A leucine in a loop near the C-terminus of bacterial uracil-DNA glycosylase is the landmark of this site, a hydrophobic side chain with a proline beside it and polar surface around it. The binder is a nanobody, and we follow a ranked series of its variants. All structures and outcomes are computed from models of the complex, not measured.

Target sequence: MSLSCLAPTLNLVHPDWQPHLSTALLAHLDHRLSARLESGETVYPPNPDILRALYDTGPADVKVVILGQDPYHGAGEACGLAFAVRRGIRIPPSLRNIYRELEDSLDISLPAHGDLSAWSHQGVLLLNTVLTVAADQAASHRSLGWQTLTDQLVQAVSSAPGARVFLLWGKDAHAKRHLVDDRRHLVLCAPHPSPLSAWRGFLGCGHFRQANDWLAEQGRLPVNWALEE

Starting nanobody: QVQLVESGGGLVQAGGSLRLSCAASGFTSSIGLMAWFRRAPGKEREFVAAIIVSTGETFYTDSVKGRFTISRDHAKNTVSLQMNSLRPEDTAVYYCAAAGPETRYLRGADYWGQGTRVTVSA

Computed backbone of the complex, before any changes:
Amino acid sequence: MSLSCLAPTLNLVHPDWQPHLSTALLAHLDHRLSARLESGETVYPPNPDILRALYDTGPADVKVVILGQDPYHGAGEACGLAFAVRRGIRIPPSLRNIYRELEDSLDISLPAHGDLSAWSHQGVLLLNTVLTVAADQAASHRSLGWQTLTDQLVQAVSSAPGARVFLLWGKDAHAKRHLVDDRRHLVLCAPHPSPLSAWRGFLGCGHFRQANDWLAEQGRLPVNWALEE
Amino acid sequence: QVQLVESGGGLVQAGGSLRLSCAASGFTSSIGLMAWFRRAPGKEREFVAAIIVSTGETFYTDSVKGRFTISRDHAKNTVSLQMNSLRPEDTAVYYCAAAGPETRYLRGADYWGQGTRVTVSA
Repeated sequence: MSLSCLAPTLNLVHPDWQPHLSTALLAHLDHRLSARLESGETVYPPNPDILRALYDTGPADVKVVILGQDPYHGAGEACGLAFAVRRGIRIPPSLRNIYRELEDSLDISLPAHGDLSAWSHQGVLLLNTVLTVAADQAASHRSLGWQTLTDQLVQAVSSAPGARVFLLWGKDAHAKRHLVDDRRHLVLCAPHPSPLSAWRGFLGCGHFRQANDWLAEQGRLPVNWALEE
Repeated sequence: QVQLVESGGGLVQAGGSLRLSCAASGFTSSIGLMAWFRRAPGKEREFVAAIIVSTGETFYTDSVKGRFTISRDHAKNTVSLQMNSLRPEDTAVYYCAAAGPETRYLRGADYWGQGTRVTVSA
């Protein structure tokens, strides 16, 4: 099978995801994404970063799942990890509120960058439910079939041995709760960290401490949420 | 890189107390988390307690909550585990462990000590 758009990013995915990546679904997504590119769309994140959330760990090593919606649609912003931006890019409003909640609840200072790679390395799965977007057109790729794939990935994490935390922020993430075995995993829900909703209960939610308390109780090493400059 | 050396193990009666210590040396500025794990005879190594360097937050597995206290002396790069109300089930080799702040996940730590034996007699 030829995957002209997706092959570069698929070659970098942690191998333990491979049983969960349907060949037919990938071919369908690749075909539809190729058609968008051929029609002249600029697509974010750049090709090698589309599956970036799957590079650092396999399903069994995930400790915490954080679901995003779709990538940032501004030039240079989307990096393949939900909520994150590369160093040198201005921290987006939703990530600023995530940092505010961390700083308030953990009494730490976060850096002036939005690079969350250190969380990904520790087993935080930063997964958007839709993995591509057209430039300046929020939610423009919602119908390409990404959610079928990312639902399968969430189910793979839920089914893997061990106990995990699922942080579900906002209405779209709450709708994914049915994919998670909540008898085995901790599911924590809050409003989305967007400035439009964060004041309704995301700020003050305490999810980062609660996740670590529960991970430790289950015999797993907690996440160091602090980030270096 | 980082070397971890445990001390303080030994034989103690049930209900007694013991204090383990772990000294870190080498590139210790790269440490973001320190932890204790233990391995009982015939069992897999299990998490016991952790302290996050940047926040001072402490975390414990359920079976030791209220009985064990992890603490860190930043000036000496040491972490201690105060173990009170010991039970025969706490008999194990105790390992000090450390992880970096940004570059390592995981189910385990980046650095491990050689372990110190604790035996709790009935």

Numbering runs sequentially along each chain, not by an antibody scheme. The landmark is target Leu221, initially covered by binder Leu33 of CDR1 and framework Phe37 and Phe47. CDR2 lies across target Pro222 and the neighbouring helix, while CDR3 reaches toward Asp61 and His121. Each step modifies the parent sequence, meaning the best design so far.

Under Glu57→Asp + Glu102→Tyr + Arg104→Thr, the interface is predicted to become weaker. In the parent, Glu57 of CDR2 forms a salt bridge with target Arg209, while in CDR3 Glu102 rests on target Ala118 and Arg104 grazes His121. The variant cannot be placed reliably. A shorter aspartate may fall short of Arg209, though any of the substitutions could be responsible.

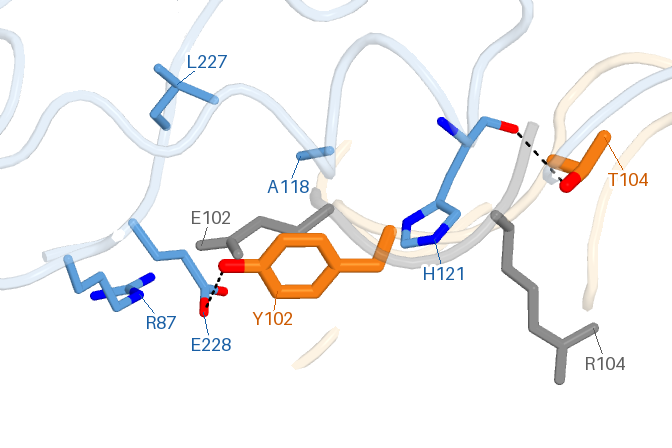
Glu102→Tyr + Arg104→Thr near target Ala118 and His121, with old side chains gray, new ones orange and target residues blue. Each close-up shows one of several predicted models, with close polar atoms joined by dashes; a bond that most other predictions lack is treated as absent in the text.

Our calculations indicate that Ser54→Asp + Phe59→Thr + Arg104→Leu strongly disfavors complex formation. No dependable arrangement emerges. Binder Ser54 and Arg104 only skim the target, but Phe59 of CDR2 spans target Pro222 and the helix face from Arg209 to Ala216. Threonine cannot cover that much surface, which makes it the likeliest cause.

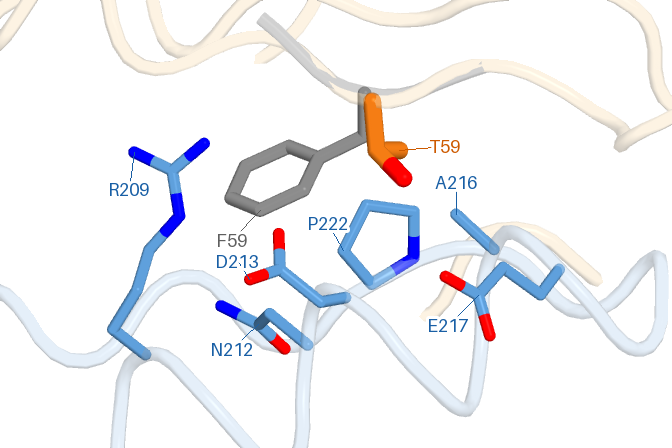
Phe59→Thr, overlaid on the parent's pose, with target Arg209, Ala216 and Pro222.

Gly32→Asn + Glu102→Arg registers as a large predicted regression from the parent sequence. Gly32 of CDR1 starts at the edge of target Asn224, and binder Glu102 against Ala118. With the variant's position unresolved, contacts cannot distinguish added bulk in CDR1 from charge reversal in CDR3.

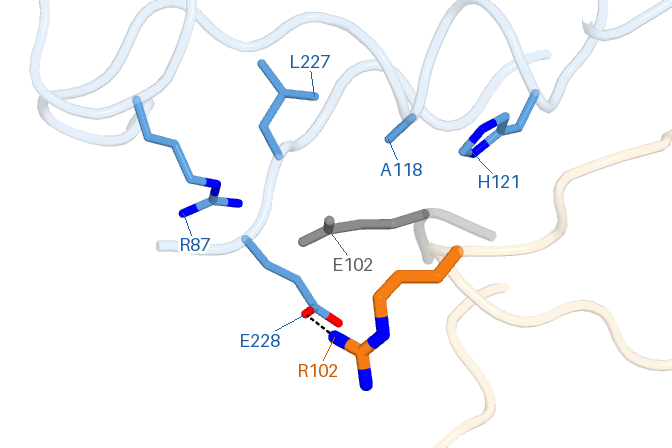
Glu102→Arg with target Arg87, Ala118 and His121.

Glu102→Asp + Thr103→Arg improves predicted binding. Asp102 gives up the packing on target Ala118 and just reaches His121. Arg103 brushes His121, as the threonine does, and also Gln122. The clearest gain is next door, where binder Arg104 now settles against His121, so the benefit may come from a small adjustment of the loop. Both substitutions enter the parent sequence.

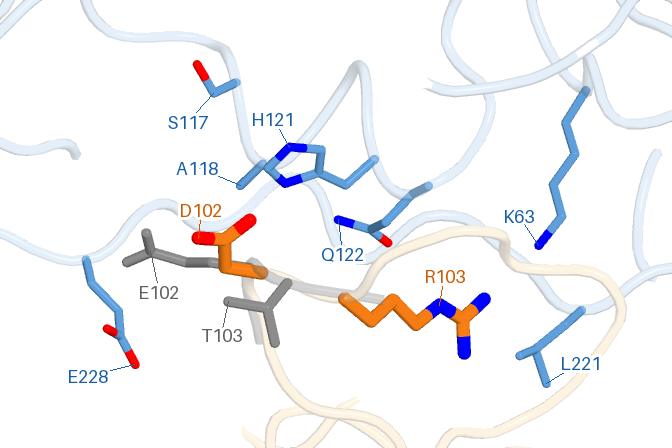
Glu102→Asp + Thr103→Arg with target Ala118, His121 and Gln122.

For Gly32→Asn + Asp102→Arg, the computed result is a heavy loss of binding. In the new parent, the backbone of Gly32 hydrogen-bonds to target Asn224 and Asp102 lies lightly against His121, whereas the variant finds no convincing fit. The same pair of residues has now fared badly twice, without either being tested alone.

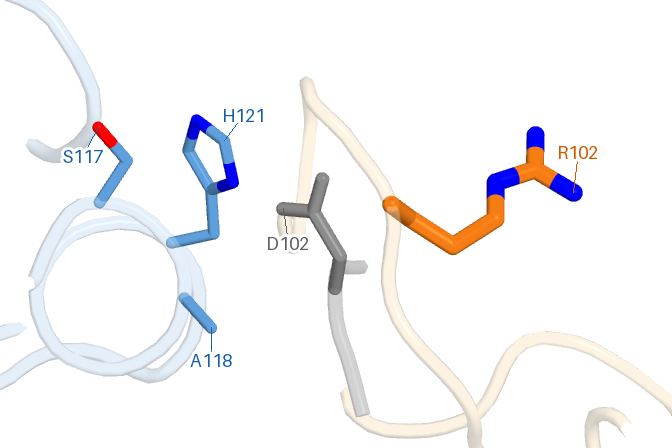
Asp102→Arg, overlaid on the parent's pose, with target Ser117, Ala118 and His121.

Relative to the parent sequence, Asp102→Gly + Arg103→Val is expected to make a much poorer binder. The original residues only skirt target His121 and Gln122, so lost contacts hardly explain why the variant has no clear placement. A flexible glycine beside a β-branched valine may change the shape of CDR3.

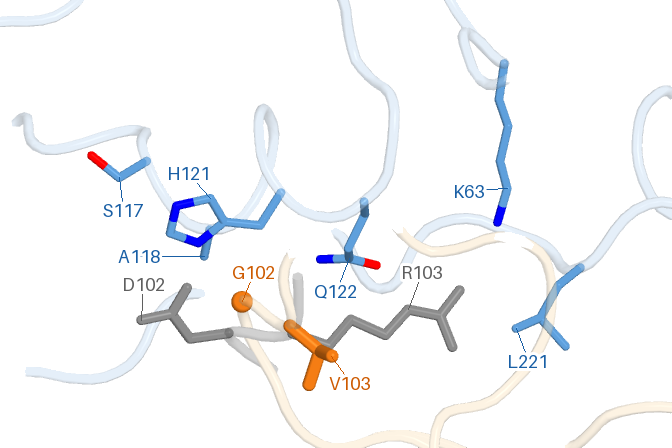
Asp102→Gly + Arg103→Val with target His121, Gln122 and Leu221.

With Leu33→Val + Arg104→Met + Arg107→Tyr, the modelled interface becomes far weaker. In the parent, Leu33 sits on target Leu221 and Pro222, Arg104 leans on His121, and Arg107 forms salt bridges with Asp16 and Asp61. Shortening the leucine and removing the positive charges plausibly costs both packing and ion pairing, although the variant's geometry is uncertain.

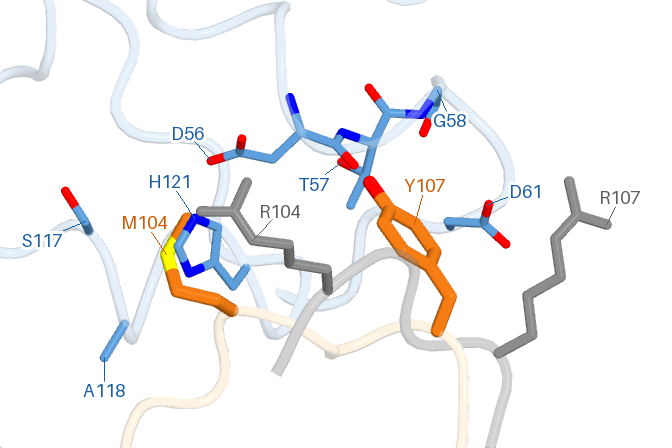
Arg104→Met + Arg107→Tyr, overlaid on the parent's pose, with target Asp61 and His121.

The calculations show Leu33→Val + Pro101→Asn + Leu106→Gln working strongly against the complex. Again there is no trustworthy structure. In the parent's CDR3, Pro101 meets target Glu228 and Leu106 meets Gln122. Sharing Val33 with the previous step casts suspicion on poorer coverage of target Leu221, but losing a rigid proline or a hydrophobic leucine could matter as much.

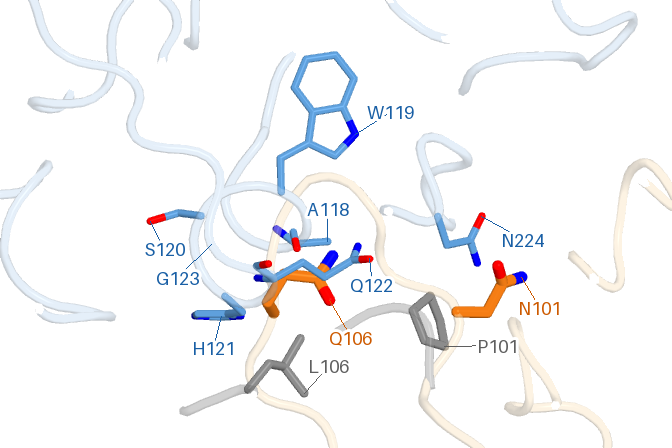
Pro101→Asn + Leu106→Gln, overlaid on the parent's pose, with target His121 and Gln122.

Gly32→Asn + Arg103→Thr + Gly108→Asp comes out as a predicted improvement on the parent sequence. The new side chains do little directly. Asn32 grazes target Gln122 and Asn224 without glycine's backbone hydrogen bond, and position 103 trades light contact with His121 and Gln122 for Lys63 and Leu221. Asp108 has no consistent partner, where the glycine just reaches Leu221.

The whole nanobody shifts, however. Its Phe37 leaves target Leu221, and Phe47 leaves Ala216 and Gly219. In exchange, binder Ser54 hydrogen-bonds to Asn224, while Glu57 hydrogen-bonds to Asn212 and lies against the target's own Leu106. This reseating may account for the gain, and all three substitutions are carried forward. Since Asn32 is tolerated here, Arg102 looks the likelier problem in the earlier pairs.

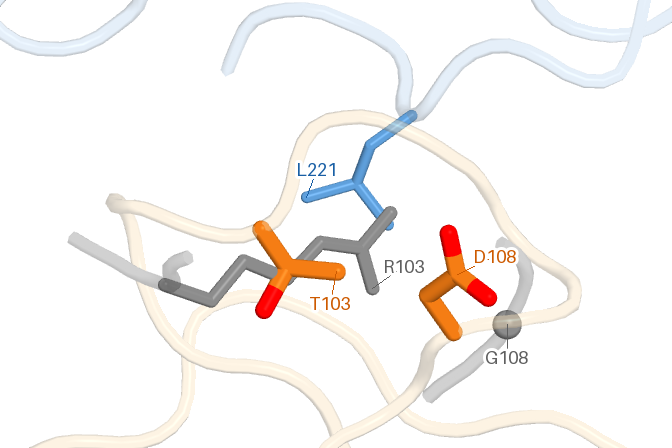
Arg103→Thr + Gly108→Asp near target Leu221, with the old binder laid onto the new pose.

When Asn32→Ser + Leu106→Lys is examined, the result is a steep fall in predicted binding. Asn32 is peripheral, but in the shifted parent binder Leu106 nestles against target Gly219, Arg220 and Leu221 and makes a main-chain hydrogen bond with Gly219. The variant does not dock convincingly, perhaps because lysine brings charge to a spot suited to hydrophobic packing.

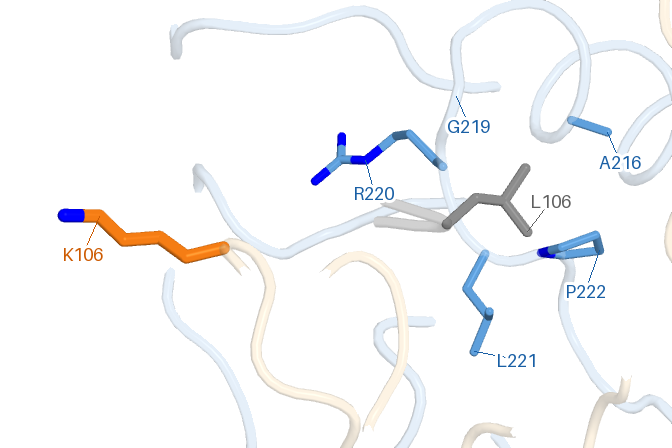
Leu106→Lys, overlaid on the parent's pose, with target Gly219, Arg220 and Leu221.

Compared with its parent, Thr58→Glu + Leu106→Asp gives a far poorer binder in the models. Binder Thr58 hydrogen-bonds to target Arg209 through its backbone, which glutamate could in principle preserve, though no reliable structure confirms it. Variants with either charge at binder position 106 have now suffered, suggesting that losing the leucine matters more than the sign.

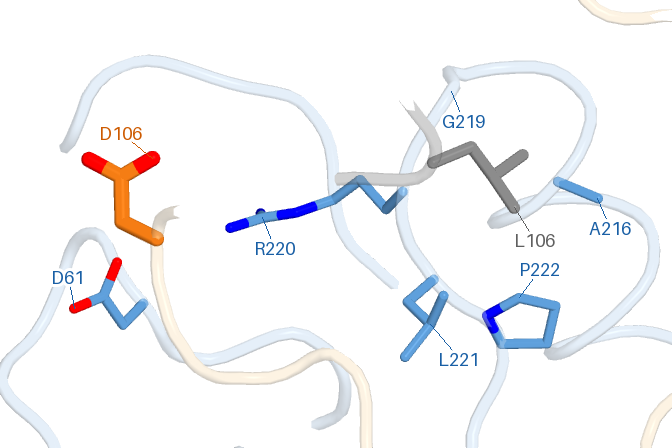
Leu106→Asp, overlaid on the parent's pose, with target Gly219, Arg220 and Leu221.

Under Ile52→Leu + Arg104→Asp + Leu106→Gly, the interface is expected to weaken sharply. The parent's Ile52 rests on target Asn224, and its Arg104 lies against Asp61, near the like-charged Lys63, while pairing backbones with Leu221. The variant's orientation is undefined, but Asp104 could repel target Asp61, and Gly106 has no side chain to pack.

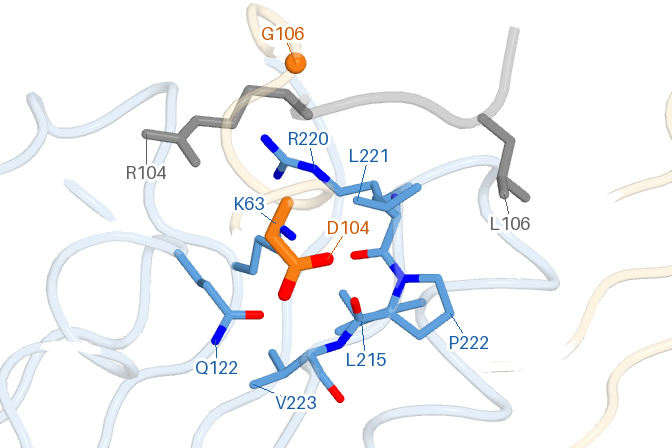
Arg104→Asp + Leu106→Gly, overlaid on the parent's pose, with target Lys63, Arg220 and Leu221.

By our calculations, Ile52→Tyr + Leu106→His greatly disfavors association. Rings replace the aliphatic side chains that fit against target Asn224 and the Gly219 to Leu221 stretch, and no credible complex results. Either ring might fit poorly, although the outcome is again consistent with a preference for leucine at binder position 106.

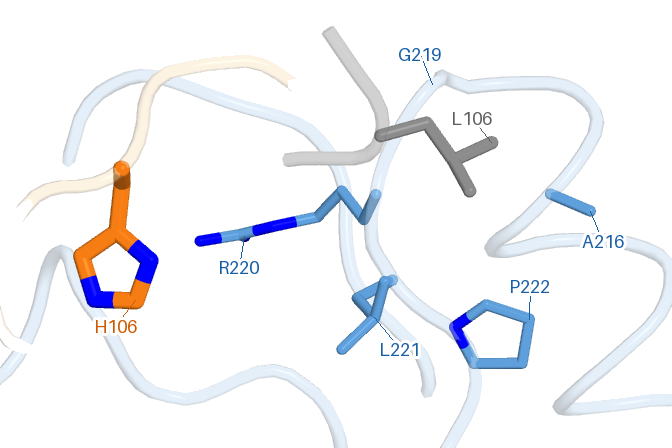
Leu106→His, overlaid on the parent's pose, with target Gly219, Arg220 and Leu221.

Leu33→Ile + Phe59→Thr marks a major computed regression. Binder Leu33 and Phe59 converge on target Pro222, the former also covering Leu221 and the latter Asn212, Asp213 and Ala216. The variant cannot be positioned with confidence. β-Branched replacements probably fit this patch badly, though neither position is ever varied alone.

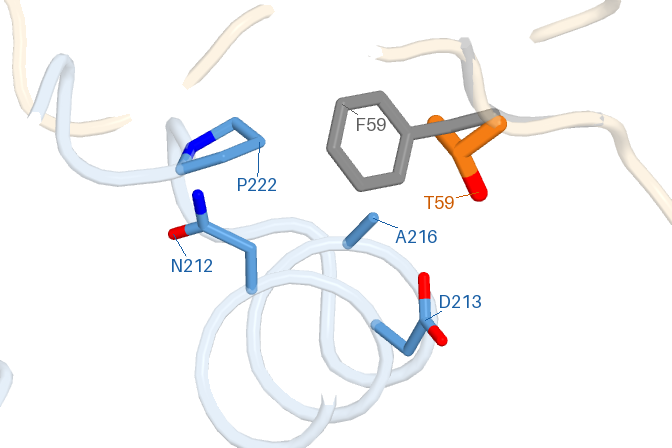
Phe59→Thr, overlaid on the parent's pose, with target Asn212, Asp213, Ala216 and Pro222.

Gly100→Leu + Tyr105→Arg weakens predicted binding. In CDR3, Leu100 only skims target Leu221, just as glycine does. Tyr105 lies against target Arg220, whereas Arg105 makes only glancing contact there, possibly because the positive charges repel. Binder Asn32 gains packing and a hydrogen bond with Asn224, apparently too little to compensate.

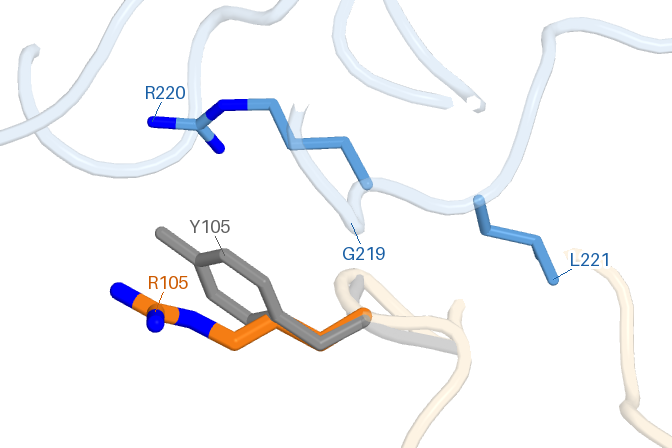
Tyr105→Arg with target Gly219, Arg220 and Leu221.

For Ser54→Phe + Asp102→Asn, the modelled result is a gain in binding over the parent sequence. Phe54 exchanges serine's hydrogen bond to target Asn224 for packing against the same residue, while Asn102 stays at the fringe of His121. A ring that buries surface can outweigh an exposed hydrogen bond, but removing the charge at 102 may also contribute. Both substitutions are kept.

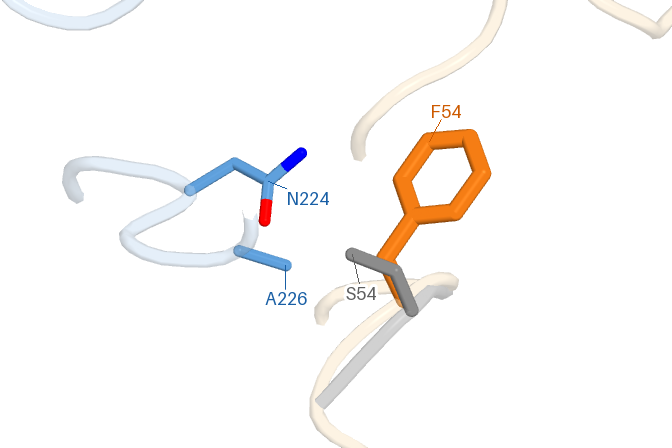
Ser54→Phe with target Asn224 and Ala226.

Against this parent, Glu57→Ser + Pro101→Met is predicted to make a much worse binder. Binder Glu57 reaches target Leu106 and Arg209 and hydrogen-bonds to Asn212, a span serine probably cannot manage. Pro101 scarcely meets target His121 and Gln122 but may stiffen CDR3. The variant's structure is too uncertain to separate these explanations.

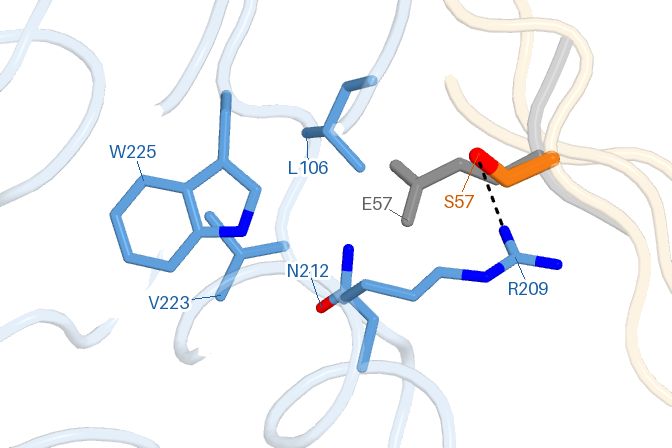
Glu57→Ser with target Leu106, Arg209 and Asn212.

The best design overall is therefore the one from the Ser54→Phe + Asp102→Asn step. It differs from the start by Gly32→Asn + Ser54→Phe + Glu102→Asn + Gly108→Asp, position 103 having returned to threonine. Its interface is confidently modelled, and its predicted binding is far better than the starting design's.

Final nanobody: QVQLVESGGGLVQAGGSLRLSCAASGFTSSINLMAWFRRAPGKEREFVAAIIVFTGETFYTDSVKGRFTISRDHAKNTVSLQMNSLRPEDTAVYYCAAAGPNTRYLRDADYWGQGTRVTVSA

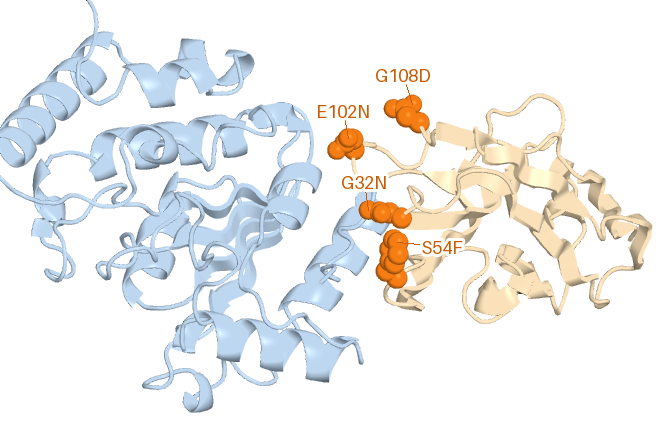
The final complex, with the target pale blue, the binder pale orange and side chains that differ from the start as orange spheres.

The predictions favor a binder that wraps the target loop from Gly219 to Asn224 in well-fitted hydrophobic side chains. Binder Leu33 covers Leu221 and Pro222, assisted by Ala99 on Leu221, and the broad ring of Phe59 bridges Pro222 and the adjacent helix. Binder Asn32, Ile52 and Phe54 surround Asn224. Along CDR3, Arg104 and Leu106 pair their backbones with target Leu221 and Gly219, and Tyr105 lies on Arg220. Long charged side chains suit the flanks, with binder Arg104 salt-bridged to Asp61 and Glu57 hydrogen-bonded to Asn212.

Because substitutions always come in groups, the cautions are inferences. On the binder, the models argue against β-branched residues at 33 or 59, shorter side chains at 57, arginine at 102 or 105, an acid at 104, and charged, polar or glycine replacements for Leu106.